Client: My target is a manganese transport regulator from the Terrabacteria group, possibly just one domain of it.

Target sequence: MSKAALTDSIQDYLKGIYKLSAEGGVTSVSALARQQGVSPASASAMVKKLAALELADHQPYGGVVLTRSGEQVALEIIRHHRLLELYLAETLGVHVDDVHDEADRLEHVISEELEARIDRALGFPTHDPHGDPIPDAELRWPRSSALG

Starting antibody Fv: VH: QVQLQQSDAELVKPGASVKISCKASGYTFKNYSIHWVKQKPEQGLEWIGYIQLNYGTTKYNEKFKGKATLTADKSSSTAYMQLNSLTSEDSAVYFCKMIVGYYWGQGTTLTVSS VL: DIVMTQSQKFMSTSLGNRVSVTCKASQNIFSFLAWFQQKPGQSPKTLIYSASIRHSGVPDRFTGSGSGTDFTLTINNVQSEDLAEYFCQQEKILPLTFGGGTKLEIK

Backbone model:
Amino acid sequence: MSKAALTDSIQDYLKGIYKLSAEGGVTSVSALARQQGVSPASASAMVKKLAALELADHQPYGGVVLTRSGEQVALEIIRHHRLLELYLAETLGVHVDDVHDEADRLEHVISEELEARIDRALGFPTHDPHGDPIPDAELRWPRSSALG
Amino acid sequence: QVQLQQSDAELVKPGASVKISCKASGYTFKNYSIHWVKQKPEQGLEWIGYIQLNYGTTKYNEKFKGKATLTADKSSSTAYMQLNSLTSEDSAVYFCKMIVGYYWGQGTTLTVSS
Amino acid sequence: DIVMTQSQKFMSTSLGNRVSVTCKASQNIFSFLAWFQQKPGQSPKTLIYSASIRHSGVPDRFTGSGSGTDFTLTINNVQSEDLAEYFCQQEKILPLTFGGGTKLEIK
Repeated sequence: MSKAALTDSIQDYLKGIYKLSAEGGVTSVSALARQQGVSPASASAMVKKLAALELADHQPYGGVVLTRSGEQVALEIIRHHRLLELYLAETLGVHVDDVHDEADRLEHVISEELEARIDRALGFPTHDPHGDPIPDAELRWPRSSALG
Repeated sequence: QVQLQQSDAELVKPGASVKISCKASGYTFKNYSIHWVKQKPEQGLEWIGYIQLNYGTTKYNEKFKGKATLTADKSSSTAYMQLNSLTSEDSAVYFCKMIVGYYWGQGTTLTVSS
Repeated sequence: DIVMTQSQKFMSTSLGNRVSVTCKASQNIFSFLAWFQQKPGQSPKTLIYSASIRHSGVPDRFTGSGSGTDFTLTINNVQSEDLAEYFCQQEKILPLTFGGGTKLEIK
């Protein structure tokens, strides 16, 4: 699935489902509606759209899970966001408390080439200015290791 | 000014292990990594991997997994590379570097000889 | 892994001449290419990054060009201190990979 076919809203929903799932809870339409600040009807309609795009699947009792494709999109947006936060803080001097809103505005629009430039300019970073891990170019999480 | 100071040359026997150090000073970035590069005269330059000093996170070239182990001591701003089960193929000059700003250590020559 | 190829292992020239060192990537790396100079017994020194941007302190006679898969380092008005080996390196994706090097000899 080309990222160019996905709206900002679709991308935000995929990122949201990923984050709710990472917190260990059941990702539901109602939880997603609260997170996104929309009605349960709107969240339900978007989940149906995500399912039609093969980016998410329905689960029993109103549950939602990402497909492998949906997970990859979510991880890419998380990577854009965290790279942008680090770039804003480290290179442009934006205060760490202010980077989140700017990164939210920009995360949907950066190109593959710009992402790679930011990544290289920062030295292939592993963590953002808040200490959160950054997925790498293969969308894998960093490891802490005394061993490789 | 940024400086990367590596440990002295090593002469070791086959089968042994060695630990090369790289101490960083004069830097202003919080979130940086130390990369390691191997150079043999006939084989050129090979990237080994890196370690991010603040978090201890690593990334390795697949060719060096099992051969090299990267660690760091955050309090002394020192990165380490351990090379295990040494053979003559490990004889080389090893550099540490920061790719942000293009700072290189002076190199550490490793000679593996019986 | 991205394979970087420098097809000329040796080049010979005279002082004042112009030489071109080439480097080819096995896949599109946009402009994520650096050129390094290494003199005998020394650490590498960065000449060019982002394919065409001279690193601080590098003389104007060194220029980089190309994008995508084909890249060139051009040395105009070759000086005696340019006796060195020249390596390209891609900077797009880990593992970082280097060309095999080109040794420049001055007659």

How does it sit?

Consultant: Every structure and binding outcome here is a model's output, not a measurement. Numbering runs sequentially along each chain. The light chain meets a target helix from E113 to R120, while the heavy chain follows the loop beyond, around F124, T126 and H127. Target R120 forms a salt bridge with light E91 and hydrogen bonds with heavy Y102 and the backbone of heavy I99.

Client: Take heavy Q to N at position 52, heavy L to I at position 53 and light F to Y at position 30. Are they deleterious to binding?

Consultant: Yes, they are predicted to be. Originally heavy Q52 grazes target T126, heavy L53 has no lasting contact, and light F30 rests against target E113. The variant has no reliable pose, so contacts cannot explain the loss. The start remains the running best.

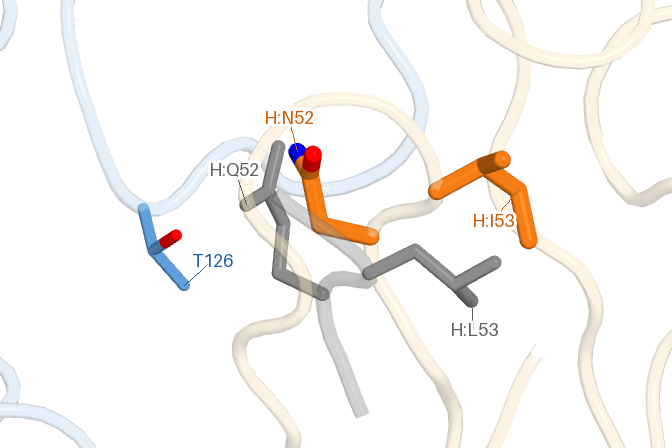
Heavy Q to N at position 52 and L to I at position 53 near target T126, with old side chains gray, new ones orange and target residues blue. Dashes in these pictures mark polar contacts in a single prediction; some don't hold up in repeat predictions, and the text doesn't count them.

Client: In which direction does heavy Q to E at position 52, with light F to Y at position 30, push binding?

Consultant: Upward, by prediction, making this the running best. Heavy E52 still grazes target T126 and light Y30 still meets target E113, so these contacts leave the gain unexplained. Neither mutation can take sole credit.

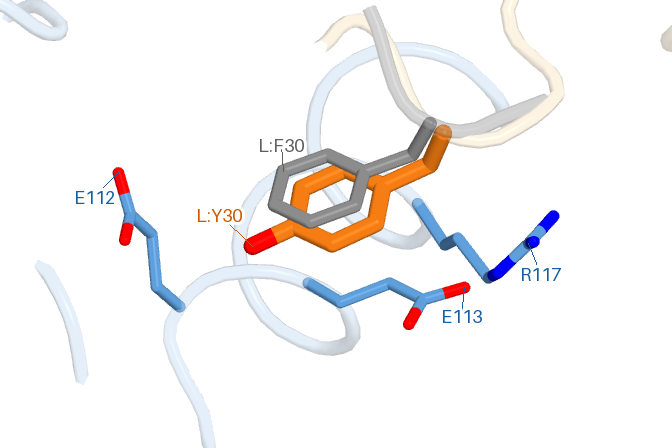
Light F to Y at position 30 near target E112, E113 and R117.

Client: Is the variant with light F to L at position 32 predicted to bind more strongly?

Consultant: Yes, far more strongly, and it becomes the running best. Leucine keeps the ring's contacts with target A116, R117 and R120, and light Y30 now reaches A116. The smaller side chain probably fits the helix better, outweighing lost heavy-chain contacts with target T126, R143 and S145.

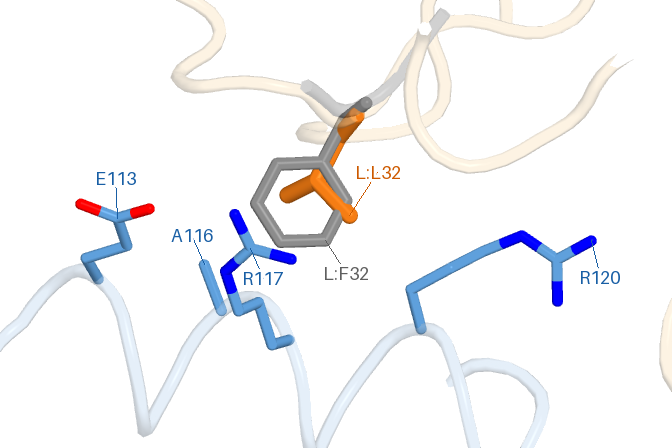
Light F to L at position 32 near target A116, R117 and R120.

Client: Are heavy N to Y at position 54, T to V at position 57 and T to A at position 58 deleterious?

Consultant: No, they are computed to be neutral, and are not kept. Heavy 54 stays clear of the target, and heavy A58 only brushes it. Valine touches target T126 and R143 but lacks threonine's hydroxyl for bonding to T126. Heavy E52 also loses a hydrogen bond it makes to T126 in the running best. Those bonds may be dispensable.

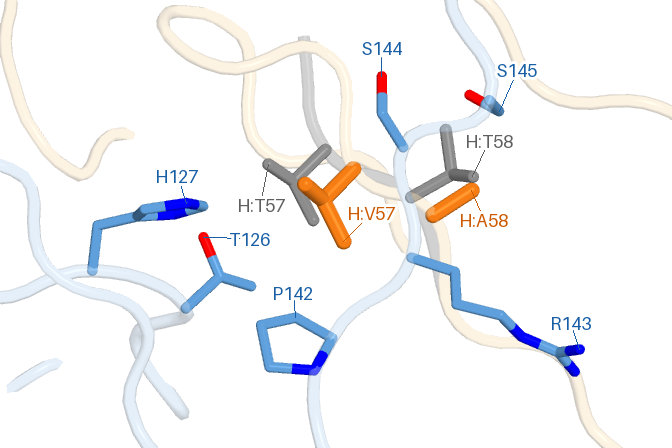
Heavy T to V at position 57 and T to A at position 58 near target T126, R143 and S145.

Client: Which way does heavy T to N at position 57 push binding?

Consultant: Downward in the model, so threonine stays. Asparagine hydrogen-bonds to target T126 but no longer nestles against it, and heavy Y55 loses target H127 and G131. A close fit seems to matter more than the bond.

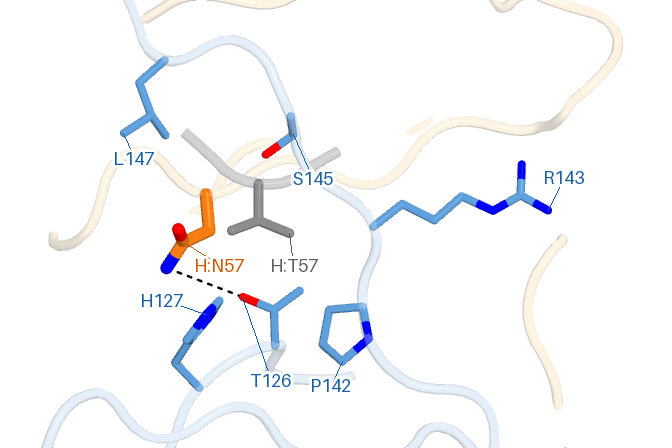
Heavy T to N at position 57 near target T126 and H127.

Client: Does heavy T to S at position 57 give stronger predicted binding?

Consultant: No, it appears comparable, and the running best stands. Serine keeps both the hydrogen bond and the close contact with target T126, consistent with a site suited to compact side chains.

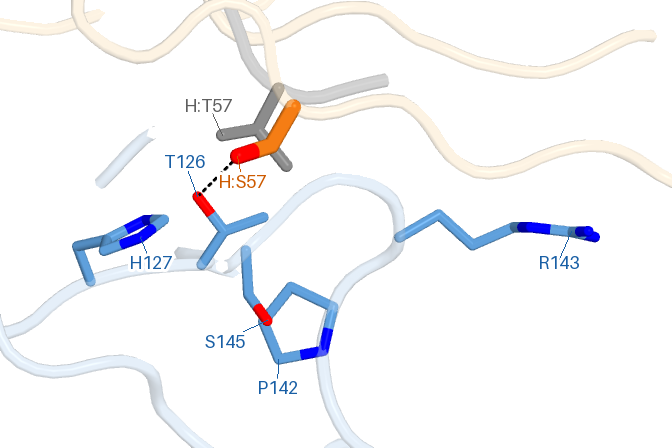
Heavy T to S at position 57 near target T126 and H127.

Client: Are heavy Y to K at position 102 and light Y to R at position 30 deleterious?

Consultant: Yes, the predicted loss is large, and both are dropped. Heavy K102 gives up tyrosine's hydrogen bond and packing with target R120, whose positive charge may repel it. Light R30 retains target E112 but loses E113 and A116. Either mutation could be responsible.

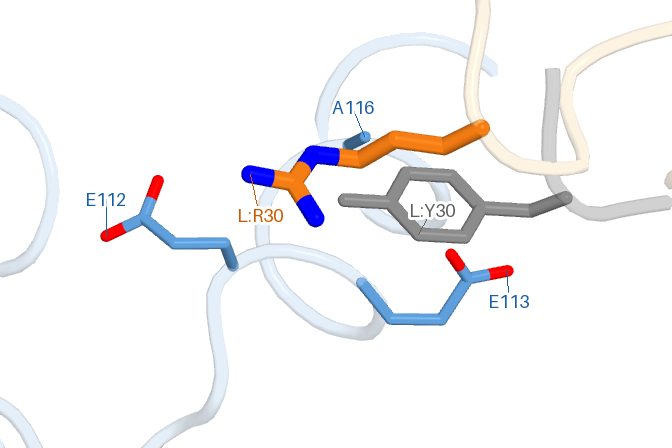
Light Y to R at position 30 near target E112, E113 and A116.

Client: Where does heavy Y to F at position 55 take binding?

Consultant: Nowhere; the prediction stays put, and tyrosine remains. Both rings lie against target H127 and G131, so the hydroxyl apparently adds little.

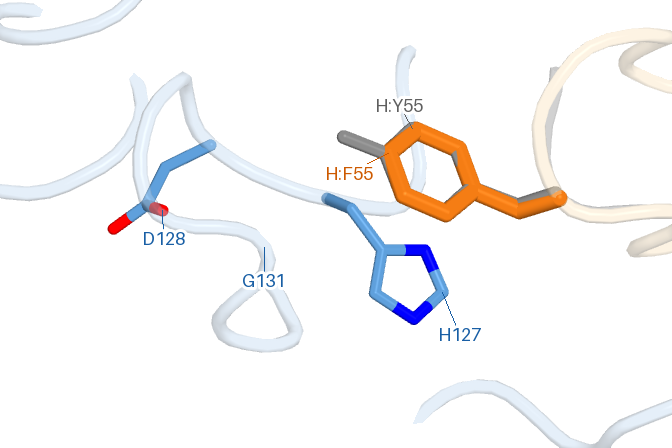
Heavy Y to F at position 55 near target H127 and G131.

Client: Is heavy Y to E at position 50 expected to strengthen binding?

Consultant: No, it appears to weaken it, and is not kept. Tyrosine lies against target F124 and hydrogen-bonds to its backbone, whereas glutamate only skims G123 and F124. A charged group is probably a poor partner for that hydrophobic ring.

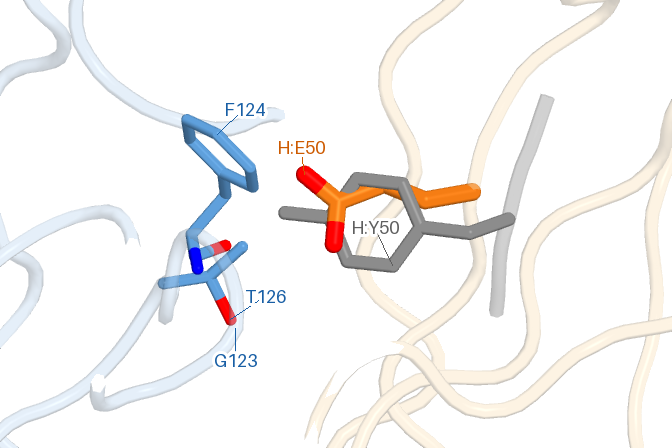
Heavy Y to E at position 50 near target G123 and F124.

Client: Are heavy E to D at position 52, heavy T to V at position 57 and light S to D at position 31 deleterious?

Consultant: No, they are neutral in the model, and the running best holds. The shorter heavy D52 still bonds to target T126 but loses its backbone bond and packing there and its contact with P125. Heavy V57 trades a hydrogen bond for contact with target P142 and R143. Light D31 gains a salt bridge with target R117 but sits near negative E113, so the effects may cancel.

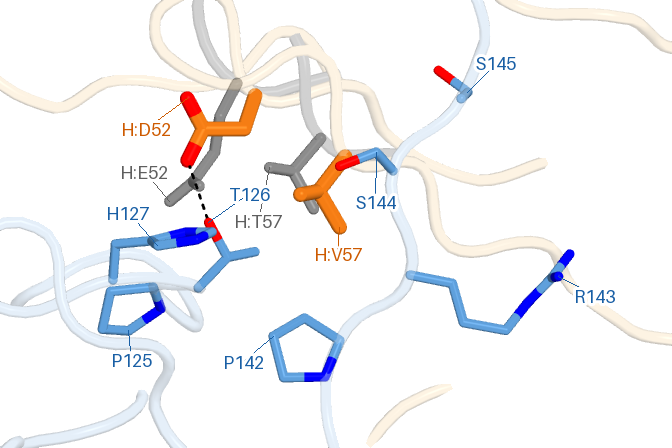
Heavy T to V at position 57 and E to D at position 52 near target P125, T126 and R143.

Client: In which direction does light E to A at position 91 push binding?

Consultant: Downward, as computed, so glutamate stays. Alanine still touches target R120 but cannot form the salt bridge, which suggests that the charge pairing matters.

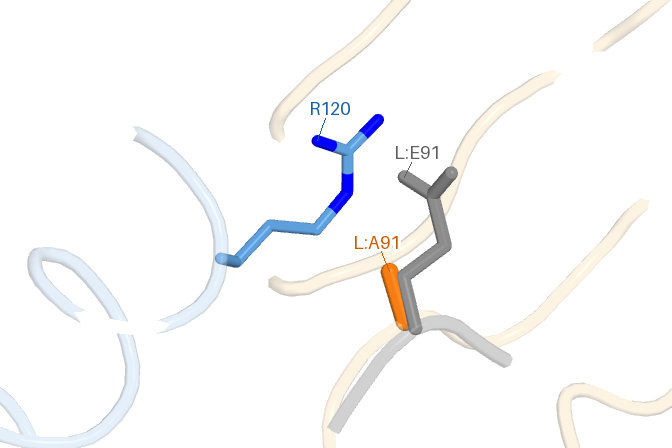
Light E to A at position 91 beside target R120.

Client: Is the variant with heavy Y to L at position 55 and light K to L at position 92 predicted to bind more strongly?

Consultant: No, more weakly, and it is set aside. Heavy L55 keeps target H127 but loses G131, perhaps for want of a flat ring. Light 92 remains marginal near target F124. Heavy Y50 also loses packing with F124, and light Y30 with target A116, so the cause is uncertain.

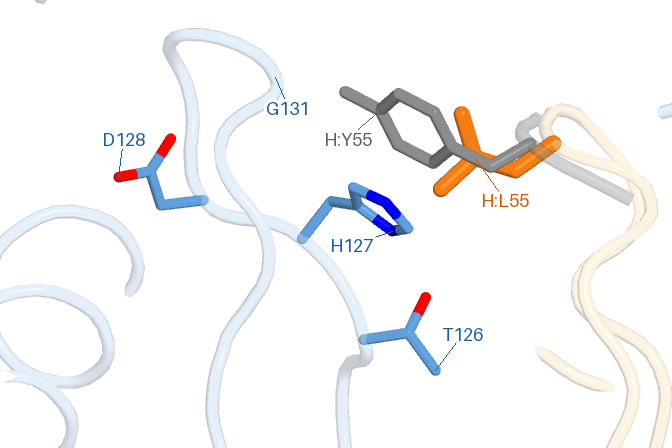
Heavy Y to L at position 55 near target H127 and G131.

Client: Are heavy Y to D at position 55, heavy Y to N at position 102 and light E to N at position 91 deleterious?

Consultant: Yes, by prediction, and none is kept. The antibody adopts a different pose: heavy D55 leaves target H127 and G131 for K48, light N91 leaves target R120 for L53 and S69, and heavy N102 has no stable partner. Removing both rings and the salt bridge plausibly unseats it.

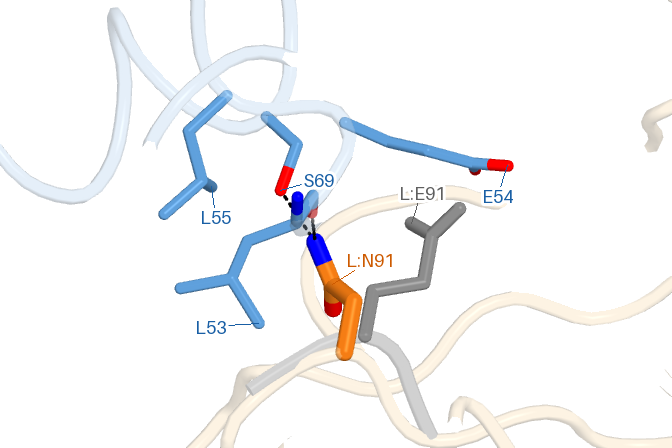
Light E to N at position 91 near target L53 and S69, with the old binder laid onto the new pose.

Client: Which way do heavy T to S at position 57, light H to Y at position 55 and light L to F at position 94 push binding?

Consultant: Upward in the model, giving a new running best. Light F94 replaces leucine against target F124, while light 55 stays off the target. Heavy S57 touches target T126 without its hydrogen bond, heavy Y50 shifts from F124 to T126, and heavy T58 gains a backbone bond with target R143. Serine alone is neutral, so ring-to-ring contact is a plausible contributor, though it is not isolated.

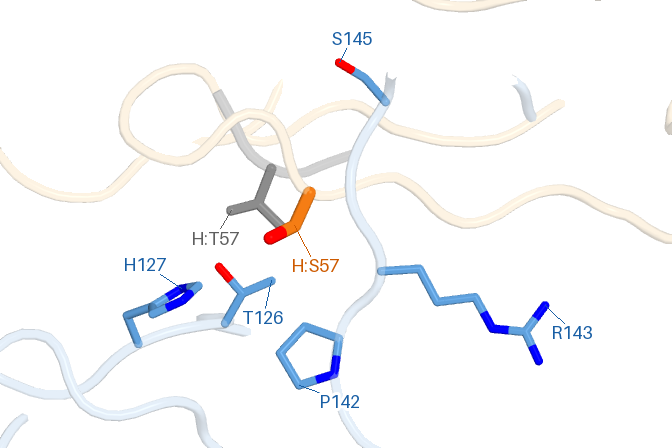
Heavy T to S at position 57 near target T126 and R143.

Client: Does heavy I to H at position 51 strengthen predicted binding?

Consultant: No, it appears comparable, so isoleucine stays. Either residue only brushes target S145, probably too lightly to matter.

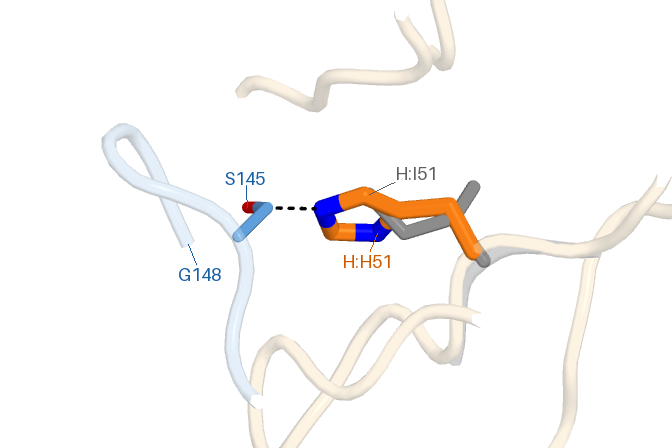
Heavy I to H at position 51 near target S145.

Client: Which design is best overall?

Consultant: The one carrying heavy E52 and S57 with light Y30, L32, Y55 and F94. It is predicted to bind far better than the start, with a confidently modelled interface.

Final sequence: VH: QVQLQQSDAELVKPGASVKISCKASGYTFKNYSIHWVKQKPEQGLEWIGYIELNYGSTKYNEKFKGKATLTADKSSSTAYMQLNSLTSEDSAVYFCKMIVGYYWGQGTTLTVSS VL: DIVMTQSQKFMSTSLGNRVSVTCKASQNIYSLLAWFQQKPGQSPKTLIYSASIRYSGVPDRFTGSGSGTDFTLTINNVQSEDLAEYFCQQEKIFPLTFGGGTKLEIK

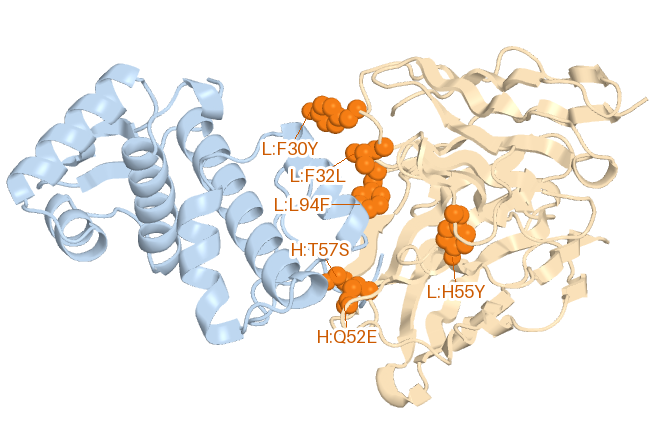
The whole final complex, with the target pale blue, the binder pale orange and side chains that differ from the start as orange spheres.

Client: What does this target want from a binder?

Consultant: The predictions favor surrounding target R120 with an acid at light 91, tyrosine at heavy 102 and the backbone of heavy I99. Along the helix, they favor leucine over phenylalanine at light 32, the clearest single gain, with tyrosine beside it at light 30. Target F124 suits hydrophobic neighbors such as light F94 and L96 and heavy I99. The loop beyond suits a compact residue at heavy 57 against T126, and an aromatic ring at heavy 55 against H127 and G131.

They disfavor glutamate at heavy 50, asparagine at heavy 57, removing the charge at light 91, and replacing the tyrosines at heavy 102 and light 30 together with positive residues.